# Side chains at the interface of a DjlA minibinder

The target is the co-chaperone DjlA N-terminal domain-containing protein.

Target sequence: MSSGLLTISITIMTYNGKELAALIKLGIAMAQADGHVDKIEQIAIASELKNFGVNDANAPSLLAAAAIMNVSDAFGTVTAMDDEQKKYACGYLAAIMVADGEIADSEVKLWQLVCTLGSFPTMNISEALTFWTNH

Starting binder sequence: SEEDEKEVKEIEREGKKGIKKRIKRLEKKIKEAGDEDTKKLLKDFKKFLKRFQSMMKEHPHIFKRALLVKKAANQ

Here is the predicted structure of the unmutated complex.
């Protein structure tokens, strides 16, 4: 199988601008739980932007929208997503948590809380990472 | 700005160094893991970090966007 076929098999999730801002907001909020977003977490969130067609022209406005969006609006937005969008969002947040290379009980509990508040499908962290990787 | 370019280079340097260190730490934890569920989870984390490391090498423009994420987090 050619490498081009593997690249094409990557599923691109479709989110509108408000949904992208909400994902960015929740990612920052989760990464920021200890008071700041470290550099690897900053890079992990930026990697997600690449997957959604974010470019140099639209990235500043999407990040500005995320900065001013409150967490309640972000949860309301993700709660309204369809099941596939929610599964990817769940995996995206898990990937941000894993970016530091450690699993602290408090981080797993925070991830579970965020997924519960967003009404995400029930998945363990390994299932969420597998879904995110395949999509 | 000149300050932004300096920060972007710092993010790149620290990110590449940090990911390599975290992969090495995970390899040690996998070796020391006592139960199958923990070992499987840590192997999944290592697989993710390896893909993340490759992404940083293949897409160097990501570090400029990481600075934008930092700015958004500080607002």
């Amino acid at each position: 199988m050619s490498s081009g076929l593997l690249t094409i098999s990557i599923t691109i999730m479709t989110y509108n601008g408000k949904e992208l801002a909400a994902l960015i907001k929740l990612g920052i909020a989760m990464a920021q739980a200890d008071g700041h977003v470290d550099k690897i977490e900053q890079i992990a969130i930026a990697s997600e932007l690449k997957n959604f067609g974010v470019n140099d022209a639209n990235a500043p406005s999407l990040l500005a929208a995320a900065a001013i969006m409150n967490v309640s609006d972000a949860f309301g937005t993700v709660t309204a997503m369809d099941d596939e969008q929610k599964k990817y969002a769940c995996g995206y947040l898990a990937a941000i948590m894993v970016a530091d290379g450690e699993i602290a009980d408090s981080e797993v509990k925070l991830w579970q809380l965020v997924c519960t508040l967003g009404s995400f499908p029930t998945m363990n962290i390994s299932e969420a990472l597998t879904f995110w990787t395949n999509h | 700005s000149e300050e932004d370019e300096k920060e972007v280079k710092e993010i790149e340097r620290e990110g590449k160094k940090g990911i390599k260190k975290r992969i090495k730490r995970l390899e040690k934890k996998i070796k020391e893991a006592g139960d199958e569920d923990t070992k499987k989870l840590l192997k999944d984390f290592k697989k993710f970090l390896k893909r993340f490391q490759s992404m940083m090498k293949e897409h160097p423009h990501i570090f400029k966007r990481a600075l934008l994420v930092k700015k958004a987090a500080n607002q």

All structures and effects on binding described here are computed predictions, not measurements.

## The first two helices and their polar contacts

Round 1. The binder variant Asp44Ser and its parent, the starting design, are predicted to bind about equally. True or false?

Result: True, and the parent stays. Asp44, on the binder's second helix, hydrogen-bonds to target Ser126, whereas the shorter serine only grazes target Ser126 and Leu129. That hydrogen bond appears to contribute little.

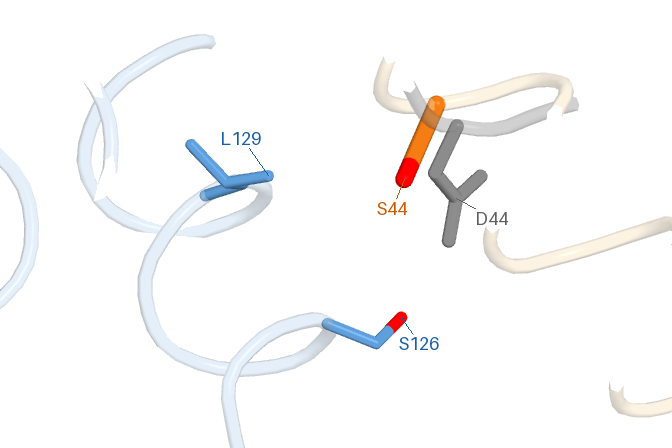
Asp44Ser beside target Ser126 and Leu129, with the old side chain gray, the new one orange and target residues blue. In every panel, a dashed line is a polar contact in that particular model; the text follows the consensus of the predictions, so the two can differ.

Round 2. Does Arg22Gln + Arg51Leu compromise binding, preserve it or strengthen it?

Result: Predicted binding is compromised, and the pair is dropped. In the parent's first helix, Arg22 forms a salt bridge with target Asp38 and hydrogen-bonds to the target backbone at Ala99 and Asp100. Arg51, on the second helix, bonds to the backbone of target Thr133. The variant cannot be placed reliably; losing these polar links is a plausible cause, but neither substitution can be blamed alone.

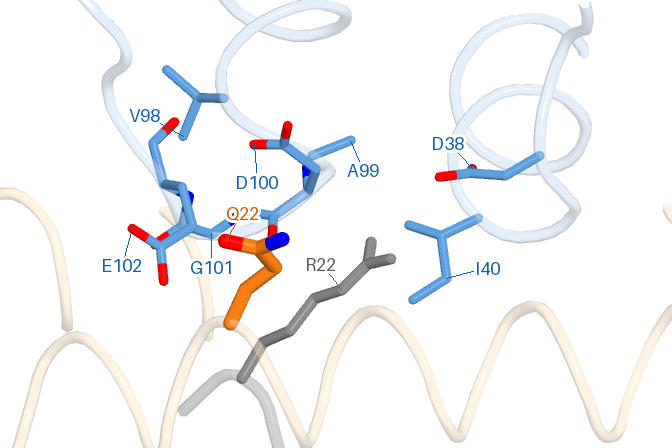
Arg22Gln overlaid on the parent's pose, near target Asp38, Ile40, Ala99 and Asp100.

## In and around the third helix

Round 3. Does Ala66Glu affect how the binder binds?

Result: It seems to: modelled binding weakens, so alanine stays. Ala66, on the binder's third helix, rests against target Gln42 and Ile43. The variant's position is uncertain, but a larger, charged side chain probably fits poorly where a methyl group sat.

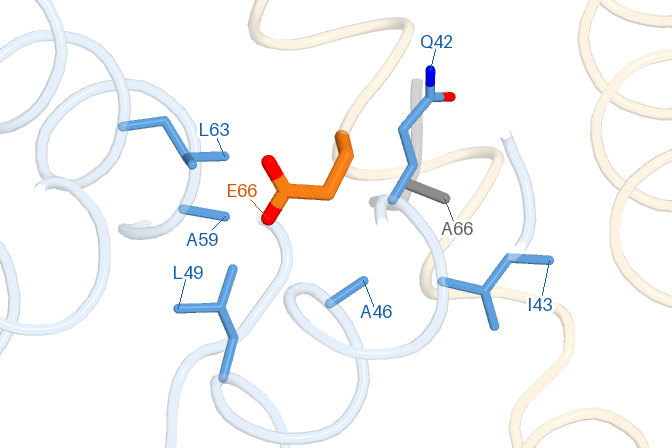
Ala66Glu overlaid on the parent's pose, near target Gln42, Ile43 and Ala46.

Round 4. What consequence does His59Arg + Leu68His have for binding?

Result: Predicted binding becomes weaker, and the parent is retained. Binder His59, in a loop, lies against target Lys50, while Leu68 on the third helix meets target Leu63. No dependable arrangement emerges for the variant. Arginine could repel the lysine, or histidine could spoil the hydrophobic pairing of leucines.

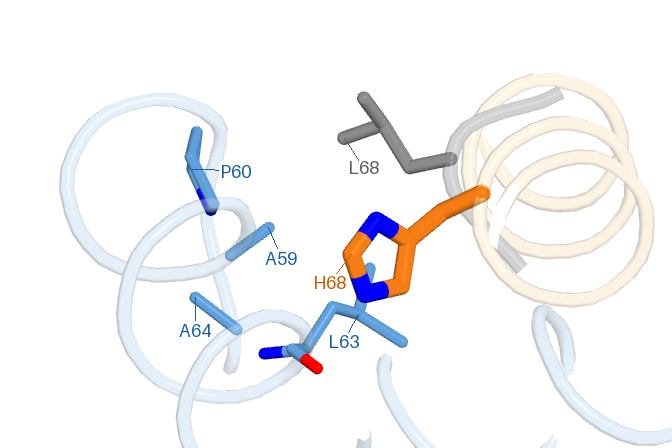
Leu68His overlaid on the parent's pose, near target Ala59, Pro60 and Leu63.

Round 5. If Ile62Phe were adopted, would it be worth keeping?

Result: No, computed binding declines. Ile62, early in the binder's third helix, sits against target Ile43 and Ser47. A rigid aromatic ring may be too bulky there, though there is no trustworthy structure of the variant complex to confirm it.

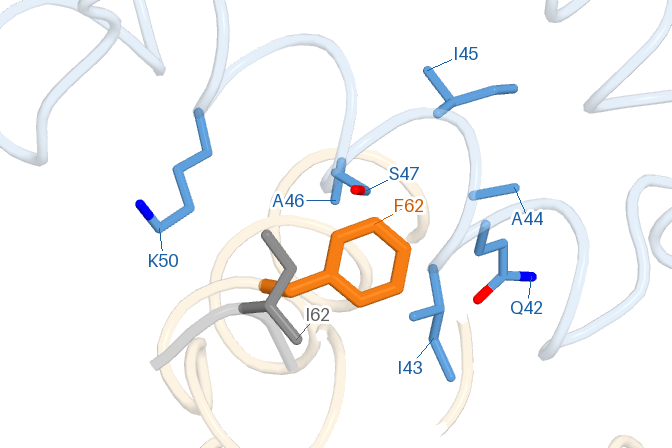
Ile62Phe overlaid on the parent's pose, near target Ile43, Ala46 and Ser47.

Round 6. True or false: compared with the parent, Met55Tyr changes binding very little?

Result: False; predicted binding deteriorates, and methionine stays. Met55, on the binder's second helix, only brushes target Ser47, so its contacts do not explain the loss. The variant's placement is unresolved, but tyrosine may need room that flexible methionine does not.

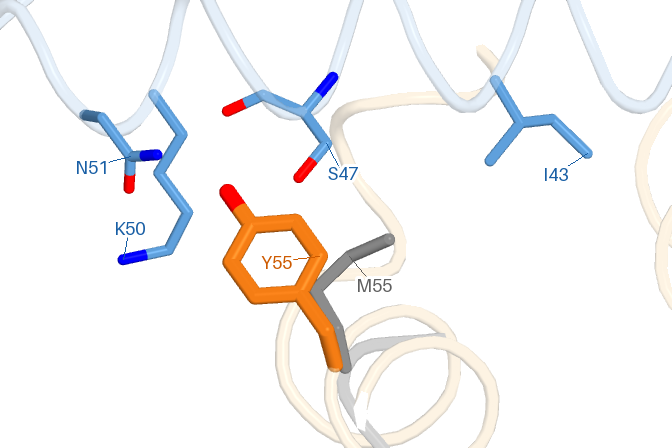
Met55Tyr overlaid on the parent's pose, near target Ser47, Lys50 and Asn51.

Round 7. The Lys70Arg variant and the parent bind about equally. True or false?

Result: False; the variant is predicted to bind worse and is set aside. Lys70, on the binder's third helix, lies along target Gln42. Arginine keeps the positive charge yet yields no reliable complex, suggesting that side-chain shape matters here.

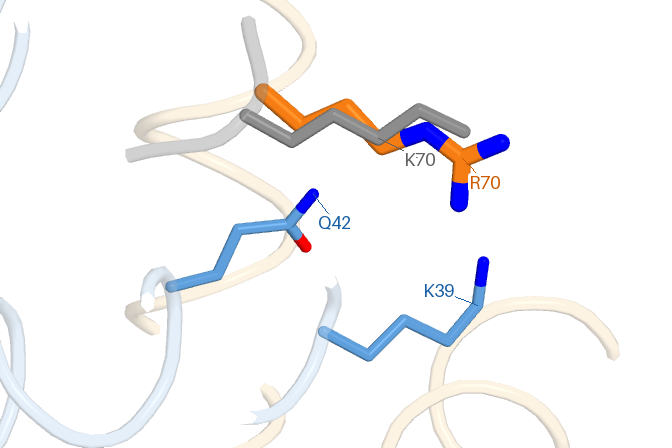
Lys70Arg overlaid on the parent's pose, near target Lys39 and Gln42.

Round 8. Is binding compromised, intact or stronger with Lys70Glu?

Result: Modelled binding is compromised, so lysine remains. The substitution reverses the charge beside target Gln42 and leaves the binder's position uncertain. Since arginine also fares worse, charge alone is unlikely to explain both outcomes.

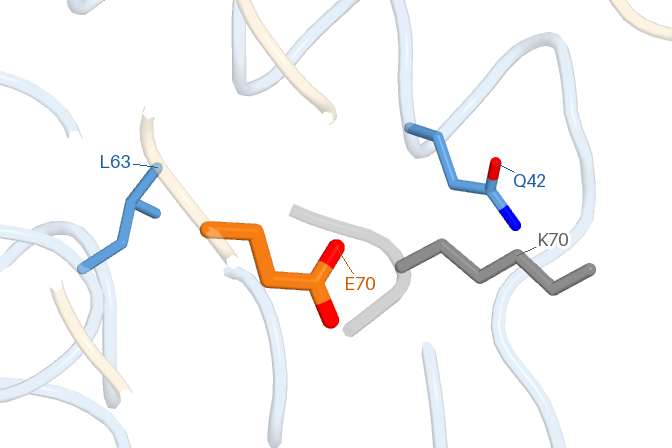
Lys70Glu overlaid on the parent's pose, near target Gln42 and Leu63.

Round 9. Does Arg65Trp affect how the binder binds?

Result: It seems to: predicted binding improves greatly, and this variant becomes the parent. Arg65, on the binder's third helix, makes a salt bridge with target Asp56, bonds to the backbone of target Val54 and touches target Asn55. Tryptophan instead spreads across target Leu49, Lys50, Val54, Asn55 and Ala59, and hydrogen-bonds to Asp56.

Its broad ring probably buries nonpolar surface that arginine leaves uncovered, while still offering a hydrogen-bond donor. Nearby, binder Lys64 takes over the salt bridge to target Asp56, binder Leu68 reaches target Ala59, and binder Ala72 shifts from target Leu63 to Ala67.

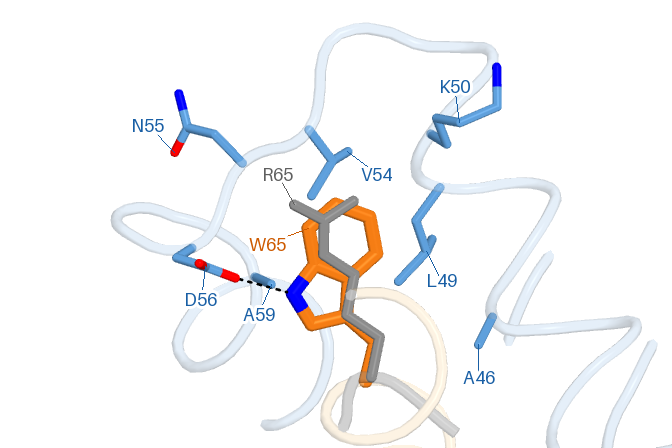
Arg65Trp among target Leu49, Lys50, Val54, Asn55, Asp56 and Ala59.

## The packing faces of the second and third helices

Round 10. What consequence does Leu41His + Ala73Ser have for binding?

Result: Essentially none is predicted, and the parent stays. On the binder's second helix, His41 hydrogen-bonds to target Ser126, which leucine scarcely reaches. On the third, Ser73 preserves alanine's contact with target Ile28 and its backbone hydrogen bond to target Gln32. The added bond may simply replace one to water.

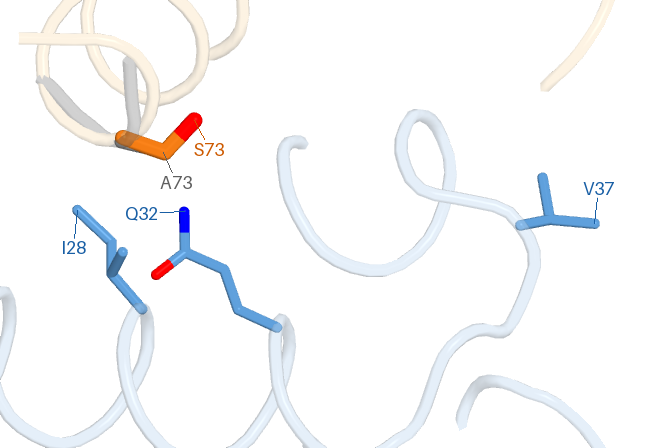
Ala73Ser beside target Ile28, Gln32 and Val37.

Round 11. If Phe52Val were adopted, would it be worth keeping?

Result: Yes, computed binding improves, and the variant becomes the parent. Phe52, on the binder's second helix, touches target Ile40, Ile43 and Ala44, while valine reaches only Ala44. Elsewhere, binder Arg25 gains a hydrogen bond to the backbone of target Asp100, binder Lys40 bonds to target Thr130, and binder Leu41 settles against target Ser126.

In exchange, binder Arg22 loses its bond to that same backbone, and binder Phe45 and Arg51 stop packing against target Ile125 and Thr133, respectively. The smaller side chain may let the helices seat more comfortably, although the contacts alone show no clear advantage.

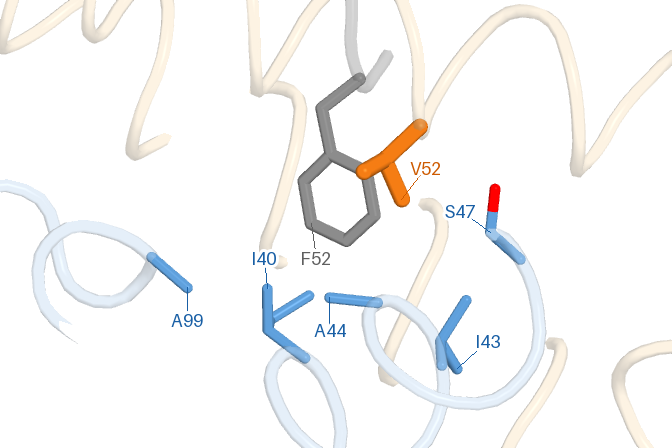
Phe52Val beside target Ile40, Ile43 and Ala44.

Round 12. True or false: compared with the parent, Ala73Leu changes binding very little?

Result: False; predicted binding deteriorates, so alanine stays. At the end of the binder's third helix, Ala73 makes a backbone hydrogen bond to target Gln32. Leucine touches target Ile28, Gln32 and Val37 but lacks that bond, perhaps because its bulk holds the backbone away.

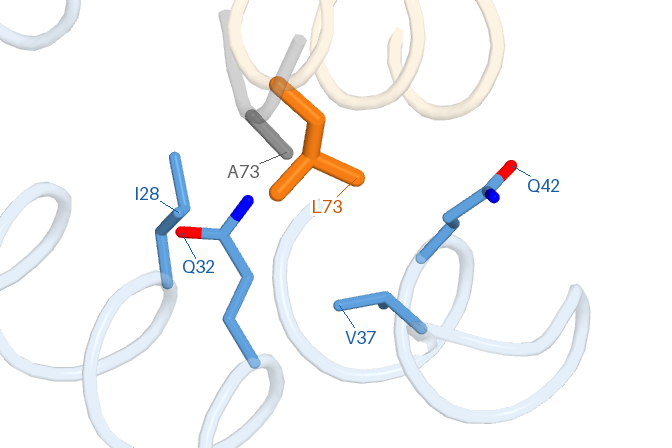
Ala73Leu beside target Ile28, Gln32 and Val37.

Round 13. The Ala66Gln variant and the parent bind about equally. True or false?

Result: False; the variant is predicted to bind far worse and is dropped. Glutamine keeps alanine's contacts with target Gln42 and Ile43, adding hydrogen bonds to Gln42 and the backbone of target Lys39. However, binder Ile11 loses its packing against target Lys39 and Ile43, as does binder Glu14 against Lys39.

Despite some gains elsewhere, the longer side chain seems to displace part of the first helix. Together with Ala66Glu, this suggests that the position needs a small residue.

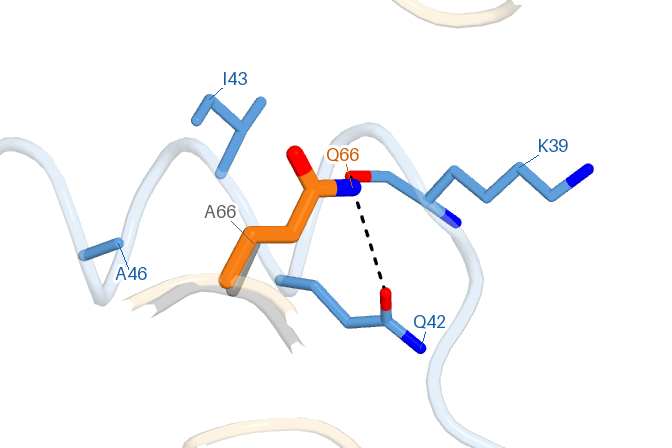
Ala66Gln beside target Lys39, Gln42 and Ile43.

Round 14. Does Ile62Gln + Leu68Tyr compromise binding, preserve it or strengthen it?

Result: Modelled binding is severely compromised, and the parent stays. Binder position 62 still meets target Ser47, position 68 still meets target Pro60 and Leu63, and binder Ile19 gains contact with target Ile40. The contacts therefore do not explain the drop. Both substitutions put polar groups where aliphatic side chains sat, which may be costly, but their effects cannot be separated.

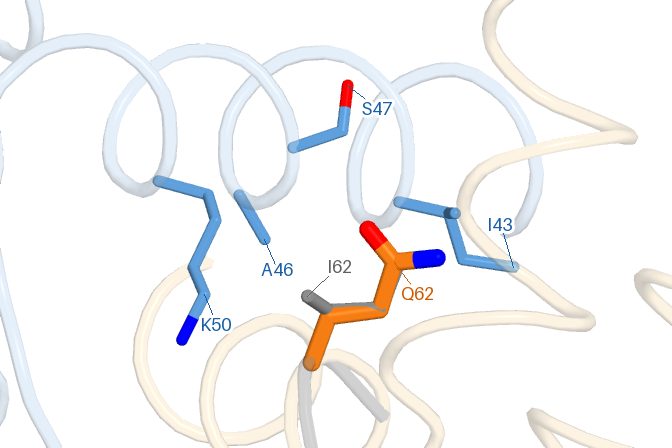
Ile62Gln beside target Ile43, Ala46, Ser47 and Lys50.

Round 15. Does Asp44Glu affect how the binder binds?

Result: It doesn't appear to in the prediction, so aspartate stays. Either acidic side chain rests against target Leu129. Binder Lys40 loses its bond to target Thr130, while binder Ile19 gains contact with target Ile40. As with serine earlier, position 44 seems tolerant.

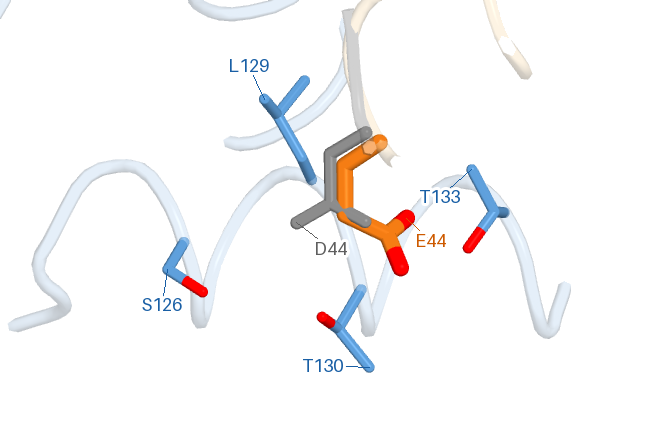
Asp44Glu beside target Ser126, Leu129 and Thr130.

Round 16. What consequence does Phe48Gln + Ala73Ser have for binding?

Result: Predicted binding is about unchanged, and the pair is not kept. Phe48, on the binder's second helix, lies against target Ala44, Ala95, Ala99 and Trp132. Glutamine touches target Ala95 and Val98 and hydrogen-bonds to target Glu48, possibly offsetting the lost aromatic packing as neighboring contacts rearrange. Binder Ser73 retains the backbone bond to target Gln32 and touches target Val37.

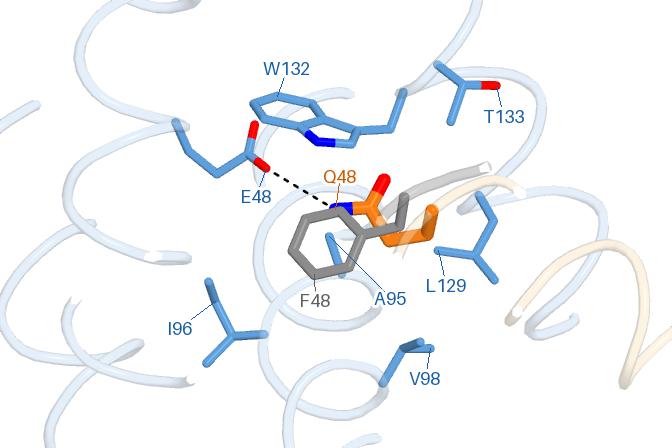
Phe48Gln beside target Glu48, Ala95, Val98 and Trp132.

## Around target Gln42, Lys50 and Val98

Round 17. If Glu10Met + Lys70Gln were adopted, would the pair be worth keeping?

Result: Not especially; computed binding barely changes, and the parent stays. Position 10, on the binder's first helix, only skims target Lys39 with either residue. Binder Gln70 stays against target Gln42 and adds a hydrogen bond to it, while binder Arg25 and Arg51 lose bonds to target Asp100 and Tyr88, respectively. In this pairing, position 70 does not seem to need a positive charge.

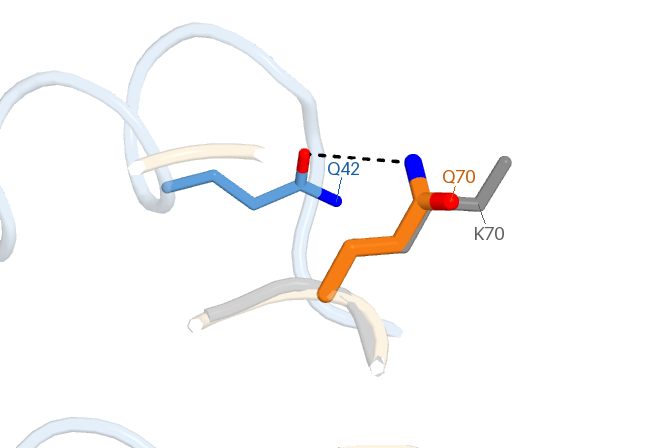
Lys70Gln beside target Gln42.

Round 18. True or false: compared with the parent, Lys70Ile changes binding very little?

Result: False; predicted binding deteriorates, and lysine is retained. Isoleucine still touches target Gln42, so the contacts offer no explanation. A short, branched hydrocarbon may suit this polar neighbor less well than lysine or glutamine does.

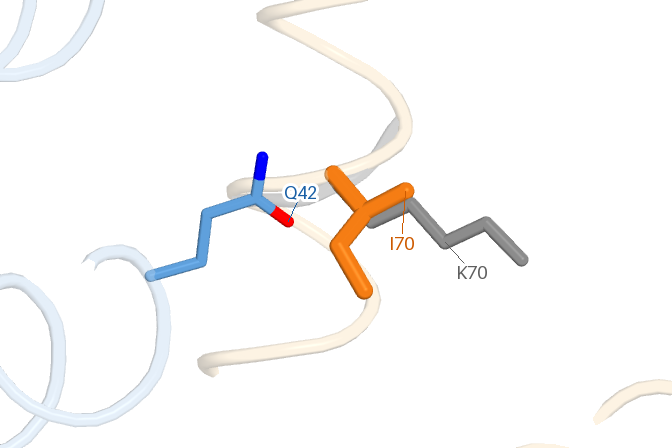
Lys70Ile beside target Gln42.

Round 19. The Phe45Ile + His61Glu variant and the parent bind about equally. True or false?

Result: False; the variant is predicted to bind better, and both substitutions are kept. On the binder's third helix, Glu61 turns histidine's simple contact with target Lys50 into a salt bridge. On the second, Ile45 keeps the hydrophobic contacts with target Val98 and Ile103 but gives up Leu129, and binder Leu41 leaves target Ser126. The new charge pair is a plausible source of the gain, but neither substitution is tested alone.

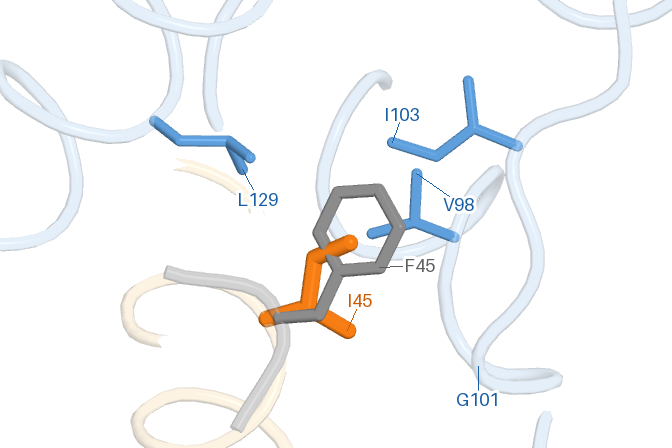
Phe45Ile beside target Val98, Ile103 and Leu129.

## The interface as a whole

The best design overall carries Phe45Ile + Phe52Val + His61Glu + Arg65Trp and is predicted to bind far better than the starting design.

Final binder sequence: SEEDEKEVKEIEREGKKGIKKRIKRLEKKIKEAGDEDTKKLLKDIKKFLKRVQSMMKEHPEIFKWALLVKKAANQ

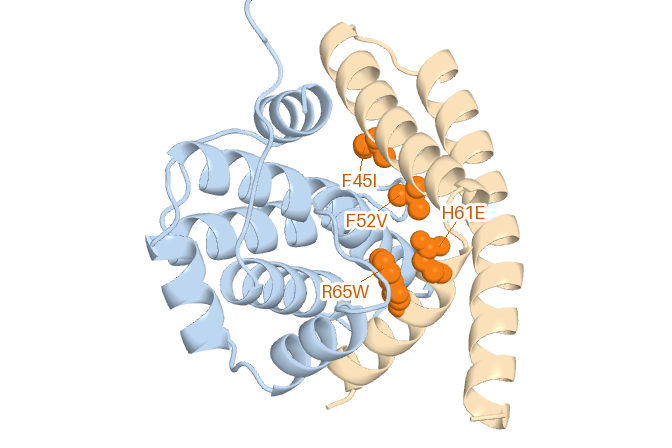
The final complex, with the target pale blue, the binder pale orange and the side chains that differ from the start as orange spheres.

What does this target want from a binder? The predictions most clearly favor tryptophan at binder position 65, covering the target patch around Leu49, Val54 and Ala59 while bonding to Asp56. Along the same helix they favor alanine at 66, a small residue at 73 and the aliphatic Ile62 and Leu68, although 68 is varied only in pairs. Lysine suits position 70, and glutamine appears acceptable.

On the binder's second helix, the predictions favor valine over phenylalanine at 52 and methionine over tyrosine at 55, while 44 tolerates change. Isoleucine at 45, facing target Val98 and Ile103, is favored together with glutamate at 61, facing target Lys50. The first helix supplies complementary charges in the modelled complex: binder Glu14 pairs with target Lys39, binder Arg22 with target Asp38, and binder Arg25 and Lys29 with target Glu102. Their individual worth is untested.

The predictions disfavor longer side chains at binder position 66, leucine at 73, phenylalanine at 62, and arginine, glutamate or isoleucine at 70, as well as the joint replacement of Arg22 and Arg51. Overall, they appear to favor side chains that let all three helices sit against the target over those that add local contacts at the expense of that fit.